# Nanobody variants against a poplar Bet v I/Major latex protein

The starting design was a 112-residue nanobody (VHH) that met its target, a Bet v I/Major latex protein domain-containing protein from Populus, mainly through CDR2. All structures and binding outcomes here were predicted by computer, not measured. Residues are numbered sequentially along each chain, not by an antibody scheme.

Target: MAQIQFRTSRIATPLEHATAEQFYSVFNKPPYRIREICSQIGINIQSATEKSATIQFQTSDGAIKTVEGTVERSADDPSRTVRFLTSEANTVPDSVHELKLEVTDDSNPSAKWMVSNMHCSTPYDYLQLLVSVSKAVDNYFRQN

Starting design: EVQLVESGGGLVQAGGSLRLSCVASGITIRLRVMAWYRQPPGNERDWVATINPVWTFYADSVKGRFTVSRDNAKNTLYLQMNSLEPEDTATYYCWDHQKSIWGQGTLVTVSS

Predicted complex (target, then binder):
């Protein structure tokens, strides 16, 4: 059996406004406000079911990237994680396999993302996407 | 230096129309994510509409009535507002996502 090697890239966004639970709930609980929040920053999320999503965003060169996949959520997950498993992982050499969110509730709460890909350099466009999304979600909870 | 300047606000009767403009300098808007927000009197800024090179996005409260567009040759963002209601009364702001820059705003008042 051939051993699959993934490159893993990590990025963390400190939470300045949202609690860990508030931030996590945007992805994990109905009405899944992540679609509305992403629309505000020009990111299109379409969901045929609660377990599927298509993400469309602008890359640094101005092109639009479309990523389809499945979302794994658990209502009882104390680790506050959500996984997006792309459907293109084995069909495009530079594709991302997984976007994984973990929201920590320690002394410095943060949104931590892990991006897994095969055969490619650092996925900067995905890291930039996830920073933008994290900041937009955090700012959604800003109070006057 | 990046600057966004809104114009086109004014007083209009309910059911009327206005077109807002946002002239950008210091950036070229063609490939950017830009948006319109509004701040009703005494309230928080609310998102109205966003444009990127391929799609437009609208808050539920304005879908079907408002249209965001841009003229790349004039480096100008537009908001066409139709079927205006008193609830649309607000100061309207242009926003650039990349720089997180706001314009000064233009006031729209919709009378009943």

The target presented a helical stretch (Ser39 to Ile41), a loop (Gly42, Ile43) and strand residues (Asn44, Gln56, Gln58, Ile64). The binder's Val33 (CDR1) and His97 (CDR3) rested on Ile41, and framework Trp47 covered Ser39 and Gln40. In CDR2, Thr50 and Asn52 hydrogen-bonded to the backbone of Gln40 and Gly42 respectively, while Pro53, Val54, Trp55 and Phe57 lay across the neighbouring surface.

## 1. N52I and F57Q

This pair of CDR2 replacements ranked worse than the starting design. Binder Asn52 had bonded to the target's Gly42 backbone, and Phe57 had spread over Ser39, Gly42, Ile43 and Asn44. The variant could not be placed reliably. Isoleucine lacks a hydrogen-bonding side chain and glutamine lacks a flat ring, so either could have been responsible.

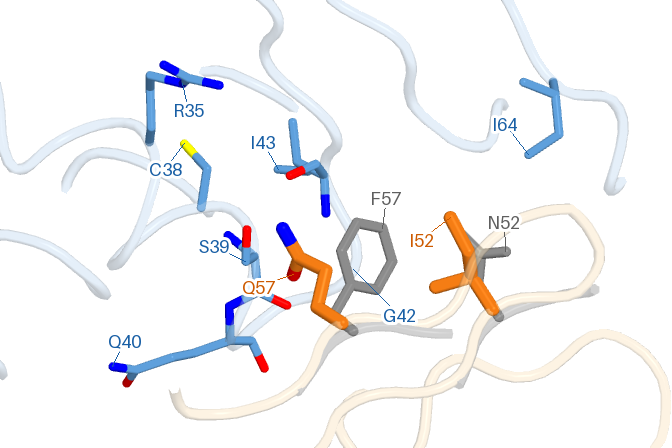
N52I and F57Q overlaid on the earlier pose, with old side chains gray, new ones orange and target residues, including Ser39, Gly42 and Ile43, blue. Only one of the repeated predictions is pictured each time, with dashes for its possible hydrogen bonds; the description keeps to bonds found in a majority of the models.

## 2. W55V and F57V

Exchanging both CDR2 aromatics for valine brought a predicted loss. Binder Trp55 had lain against the target's Gln56 and Ile64, and Phe57 against the stretch around Gly42. No dependable pose emerged. Valine is hydrophobic but probably too short to cover these surfaces, though the two replacements were not separated.

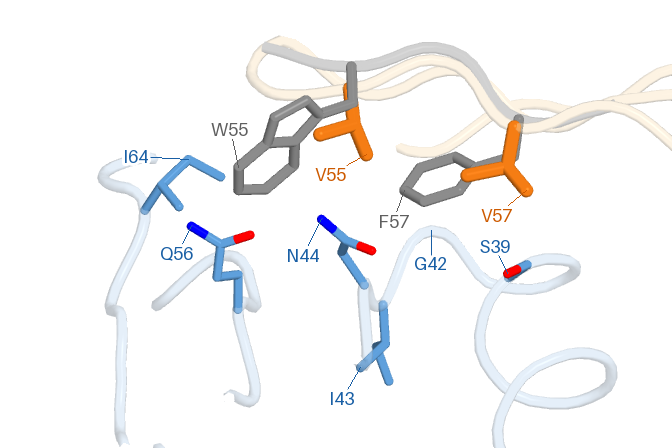
W55V and F57V overlaid on the earlier pose, with target Ser39, Gly42, Ile43, Asn44, Gln56 and Ile64.

## 3. V33Y and T50S

With V33Y in CDR1 and T50S in CDR2, predicted affinity was lower. Binder Val33 had touched the target's Ile41, and Thr50 had both bonded to and leaned on Gln40. The new arrangement was uncertain. Tyrosine may have crowded Ile41, or serine may have missed the packing supplied by threonine's methyl group.

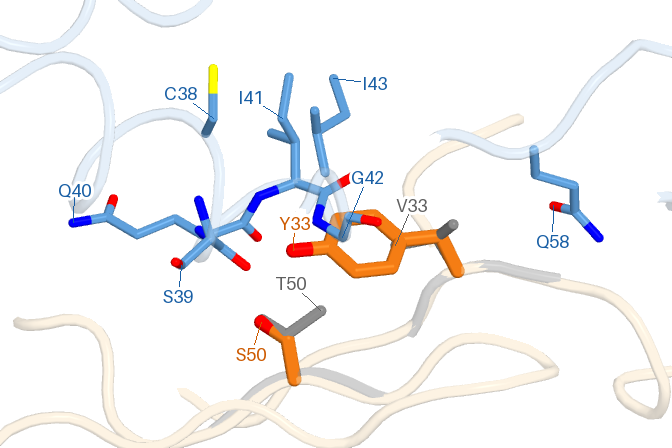
V33Y and T50S overlaid on the earlier pose, around target Gln40, Ile41 and Gly42.

## 4. P53L

Leucine at CDR2 position 53 ranked worse. The binder's proline had sat against target Gln58, whereas the variant had no trustworthy docking position. The longer, branched side chain may not have fitted so close to the strand.

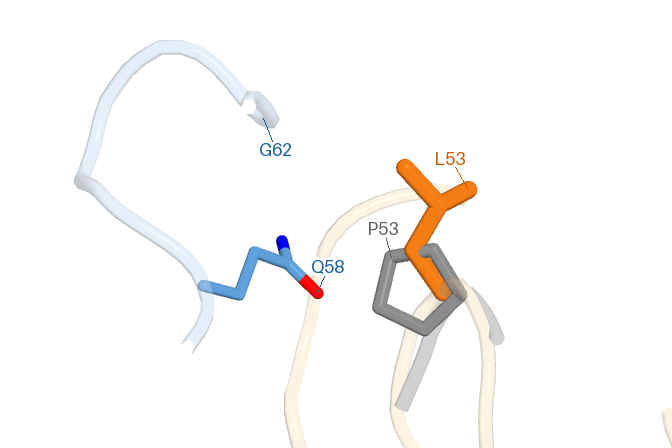
P53L beside target Gln58 and Gly62.

## 5. V33S

V33S on its own gave a predicted loss. The binder's valine had made a hydrophobic contact with target Ile41, and with serine the complex was no longer well defined. A small polar group is plausibly a poor partner for that aliphatic side chain.

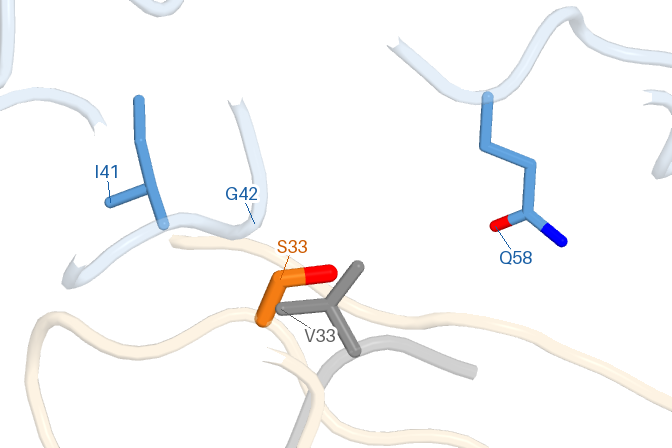
V33S with target Ile41, Gly42 and Gln58.

## 6. V33I

Isoleucine at the same position ranked better, and this variant became the running best. Like valine, it nestled against target Ile41. It keeps valine's branched, nonpolar character and adds one carbon, which probably filled the space more fully.

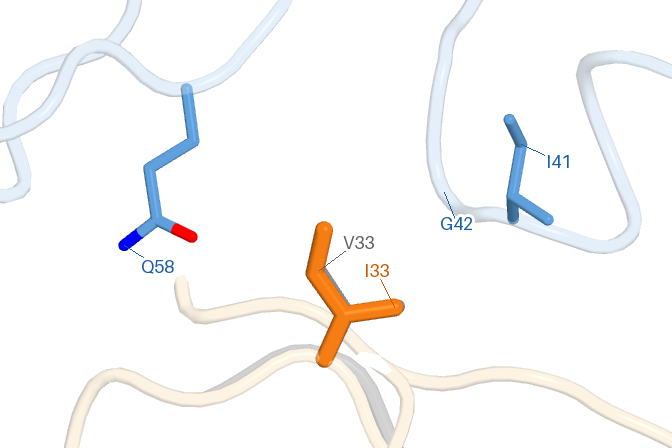
V33I with target Ile41, Gly42 and Gln58.

## 7. V54A

Shortening Val54 in CDR2 to alanine left the ranking about level, so it was not adopted. Both binder residues reached target Ile64, suggesting that one methyl group was enough for this contact.

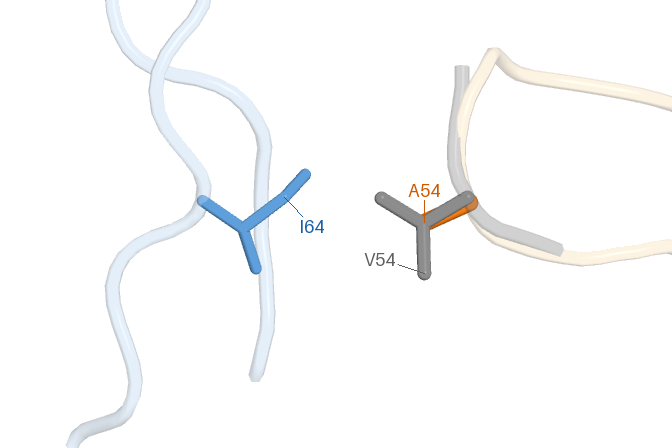
V54A next to target Ile64.

## 8. L31K

The CDR1 replacement L31K made no appreciable difference to predicted affinity, and the running best stood. Binder Leu31 had used its backbone to hydrogen-bond to target Gln58, while lysine only grazed that residue. The bond apparently contributed little here, or its loss was offset.

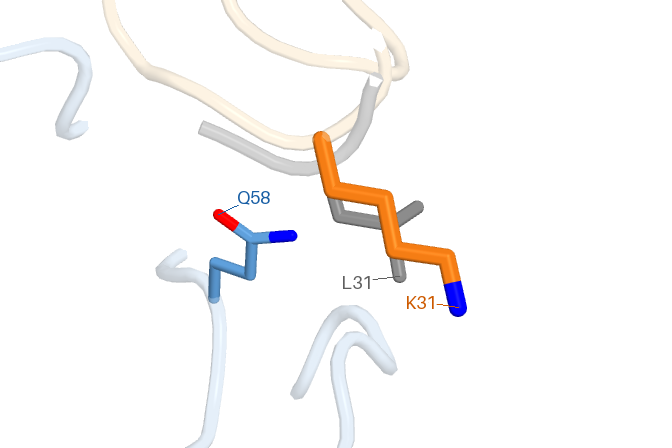
L31K near target Gln58.

## 9. N52G and W55Y

Together, N52G and W55Y ranked far worse. In the running best, Asn52 bonded to the target's Gly42 backbone and Trp55 covered Asn44, Gln56 and Ile64. The variant found no convincing pose. Glycine removes the bonding amide and loosens the loop, and tyrosine offers a smaller ring system, so the cause could not be assigned.

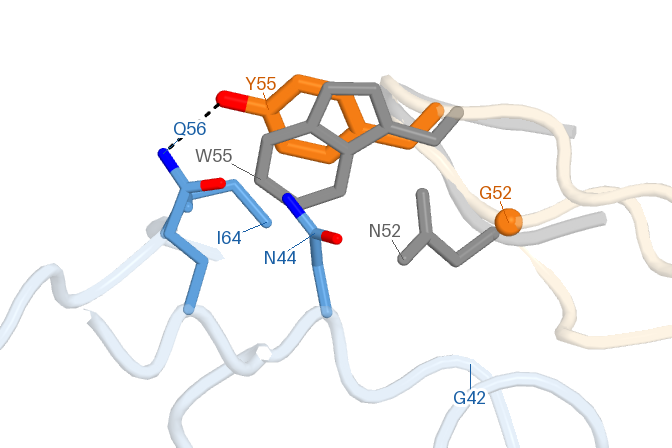
N52G and W55Y with target Gly42, Asn44, Gln56 and Ile64.

## 10. P53A

A large predicted gain followed P53A, which joined V33I in the running best. Proline had simply rested against target Gln58, but alanine formed a hydrogen bond to it through the binder's backbone. Alanine has the backbone NH that proline lacks. Leucine has one too and had fared worse, so the position seemed to need a small side chain as well.

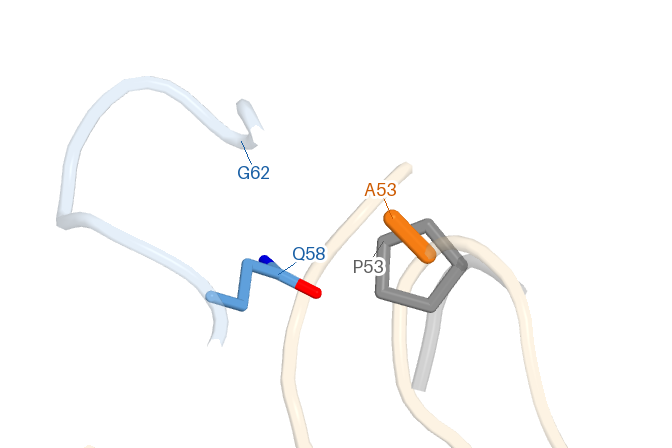
P53A beside target Gln58 and Gly62.

## 11. L31K

On the new running best, L31K again ranked about the same and was not kept. This time the binder's backbone bond to target Gln58 survived. A main-chain contact can be indifferent to the side chain, which may explain the tolerance.

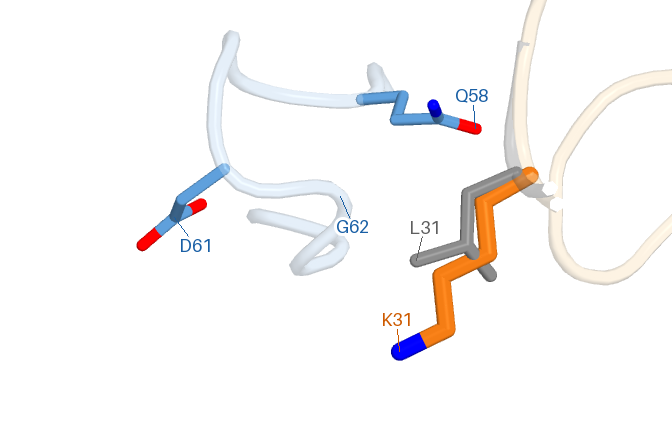
L31K with target Gln58, Asp61 and Gly62.

## 12. V54A

With Ala53 in place, V54A produced neither a predicted gain nor a loss, and valine stayed. The binder's alanine still met target Ile64, so valine's extra carbons again appeared dispensable.

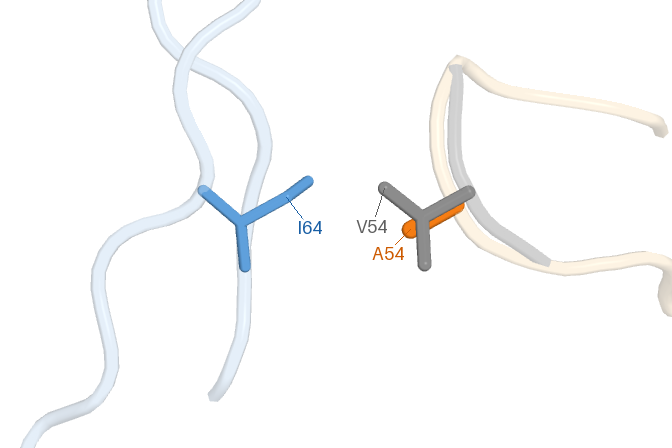
V54A against target Ile64.

## 13. I33P

Predicted affinity was far lower with proline at position 33. Binder Ile33 had been in contact with target Ile41 and Gln58, and the variant could not be positioned with any certainty. Proline is nonpolar, but it has less reach and constrains the backbone, which may have distorted the end of CDR1.

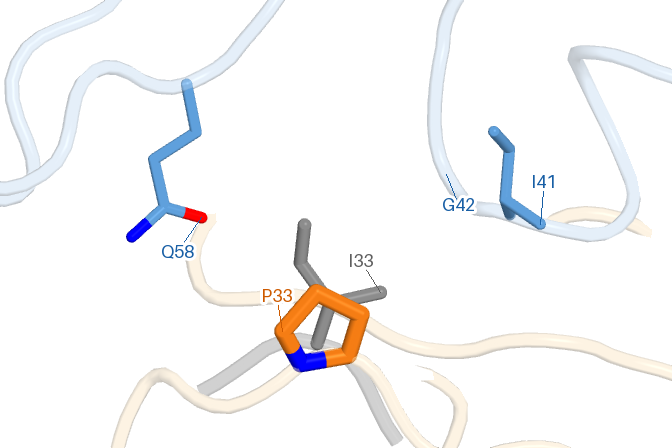
I33P with target Ile41, Gly42 and Gln58.

## 14. W95L

W95L, at the base of CDR3, ranked worse. The tryptophan had only brushed target Gln40 and Ile41, and leucine made no lasting contact. Elsewhere on the binder, His97 gained a hydrogen bond to the Gln40 backbone, but Ile33 lost its hold on Ile41. The large ring may therefore have supported the packing around Ile41 more than its own light contact suggested.

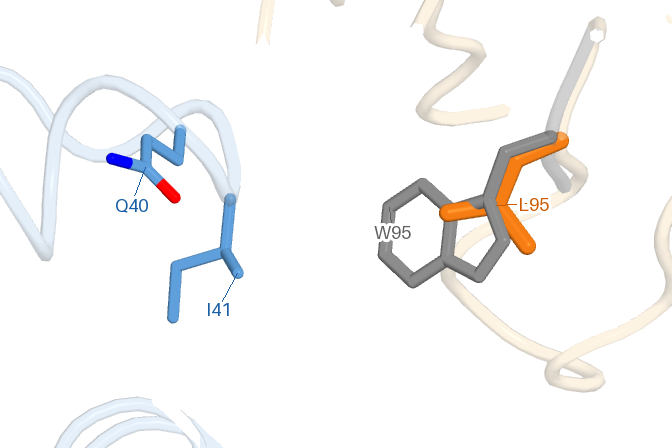
W95L near target Gln40 and Ile41.

## 15. T50Q

Glutamine at position 50 caused a large predicted loss. Binder Thr50 had fitted against target Gln40 and bonded to its backbone, and no reliable pose remained without it. Glutamine can also form hydrogen bonds, but was probably too long for this close approach.

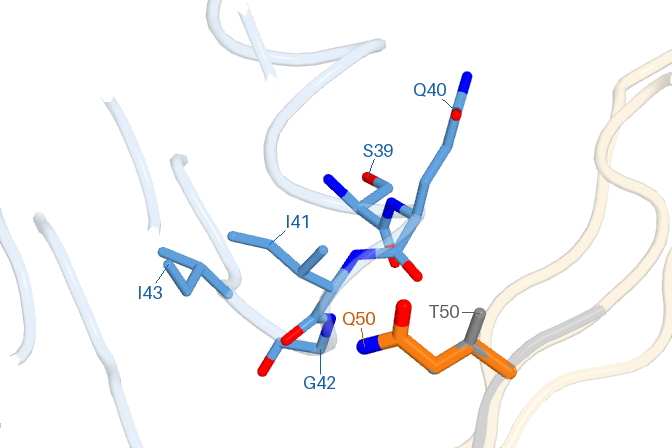
T50Q overlaid on the earlier pose, with target Ser39, Gln40, Ile41, Gly42 and Ile43.

## 16. V54S

Serine at position 54 ranked far worse. It still touched target Ile64, as valine had, so the contacts alone did not explain the drop. Since alanine was tolerated, the likely problem was a polar hydroxyl against a hydrophobic side chain.

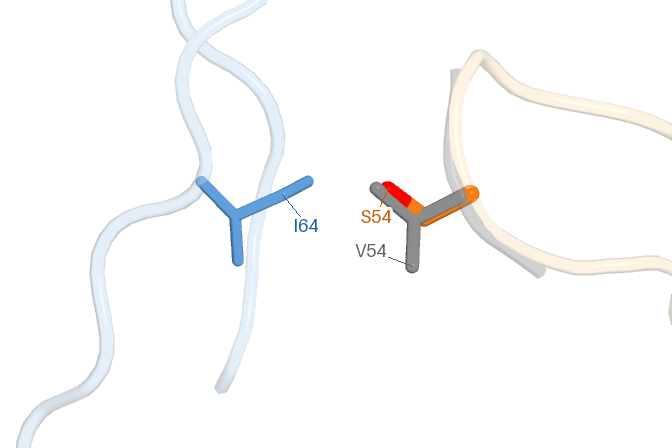
V54S next to target Ile64.

## 17. V54G

V54G also gave a large predicted loss. Valine's contact with target Ile64 gave way to a poorly defined complex. Glycine offers no side chain to pack and makes the loop more flexible, suggesting that alanine's methyl group was the minimum.

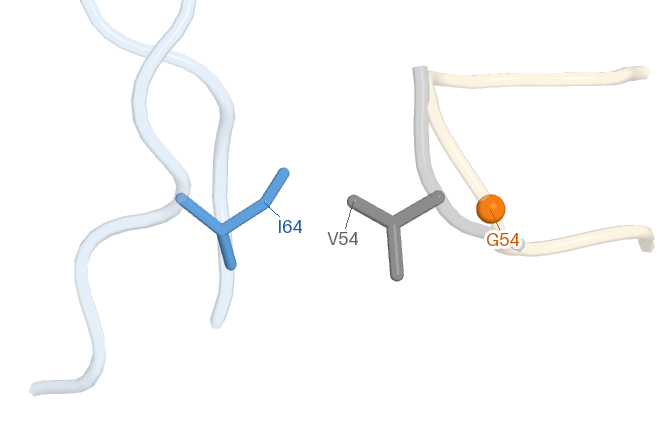
V54G next to target Ile64.

## 18. V54A and S100D

Combining V54A with S100D in CDR3 ranked better, and both were carried forward. Binder Ala54 kept the contact with target Ile64, while neither serine nor aspartate at position 100 touched the target consistently. V54A alone had been neutral on this background, which pointed to S100D or to the combination. The contacts did not explain the gain.

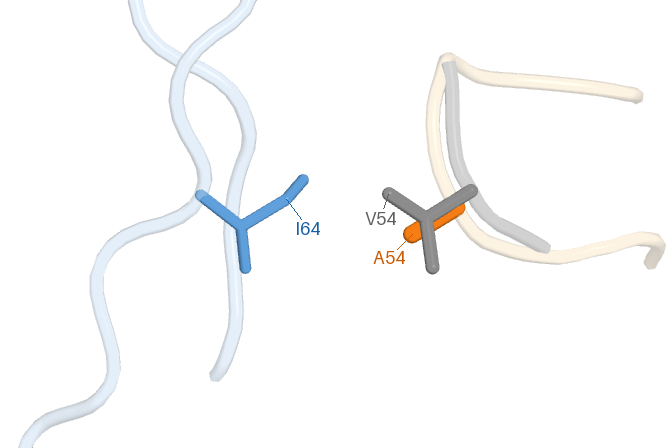
V54A beside target Ile64.

## The best design

The last variant was the best overall, carrying V33I, P53A, V54A and S100D. It ranked far better than the starting design, and its interface was predicted with confidence.

Final design: EVQLVESGGGLVQAGGSLRLSCVASGITIRLRIMAWYRQPPGNERDWVATINAAWTFYADSVKGRFTVSRDNAKNTLYLQMNSLEPEDTATYYCWDHQKDIWGQGTLVTVSS

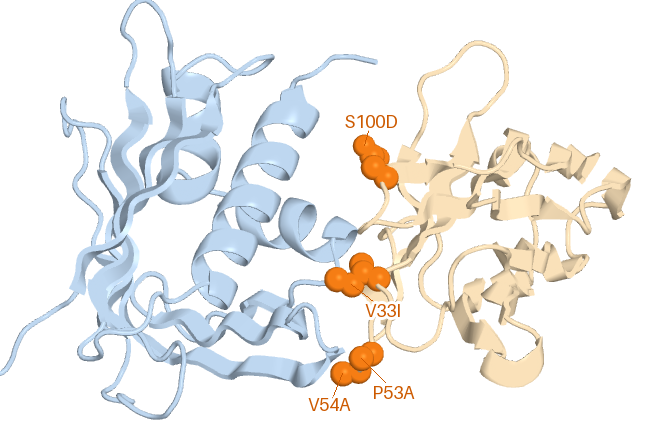
The whole final complex, with the target pale blue, the binder pale orange and side chains that differ from the start as orange spheres.

## What the target wants from a binder

The predictions favored nonpolar partners for the target's Ile41 and Ile64. At Ile41, isoleucine did best at binder position 33, with Trp95 and His97 alongside. At Ile64, valine or alanine served at position 54. Next to target Gln58, they favored alanine at position 53, which is small and made a backbone hydrogen bond.

The best design also kept Thr50 and Asn52 bonded to the target's backbone at Gln40 and Gly42, with aromatic cover from Trp47, Trp55 and Phe57. That evidence was less direct for positions 52, 55 and 57, which were changed only in pairs, and Trp47 was never varied. Position 31 accepted leucine or lysine, and Asp100 accompanied a gain without a clear contact.

The predictions argued against serine or proline at binder position 33, glutamine at 50, leucine at 53 or 95, and serine or glycine at 54. Every paired replacement that removed Asn52 or a CDR2 aromatic also ranked worse.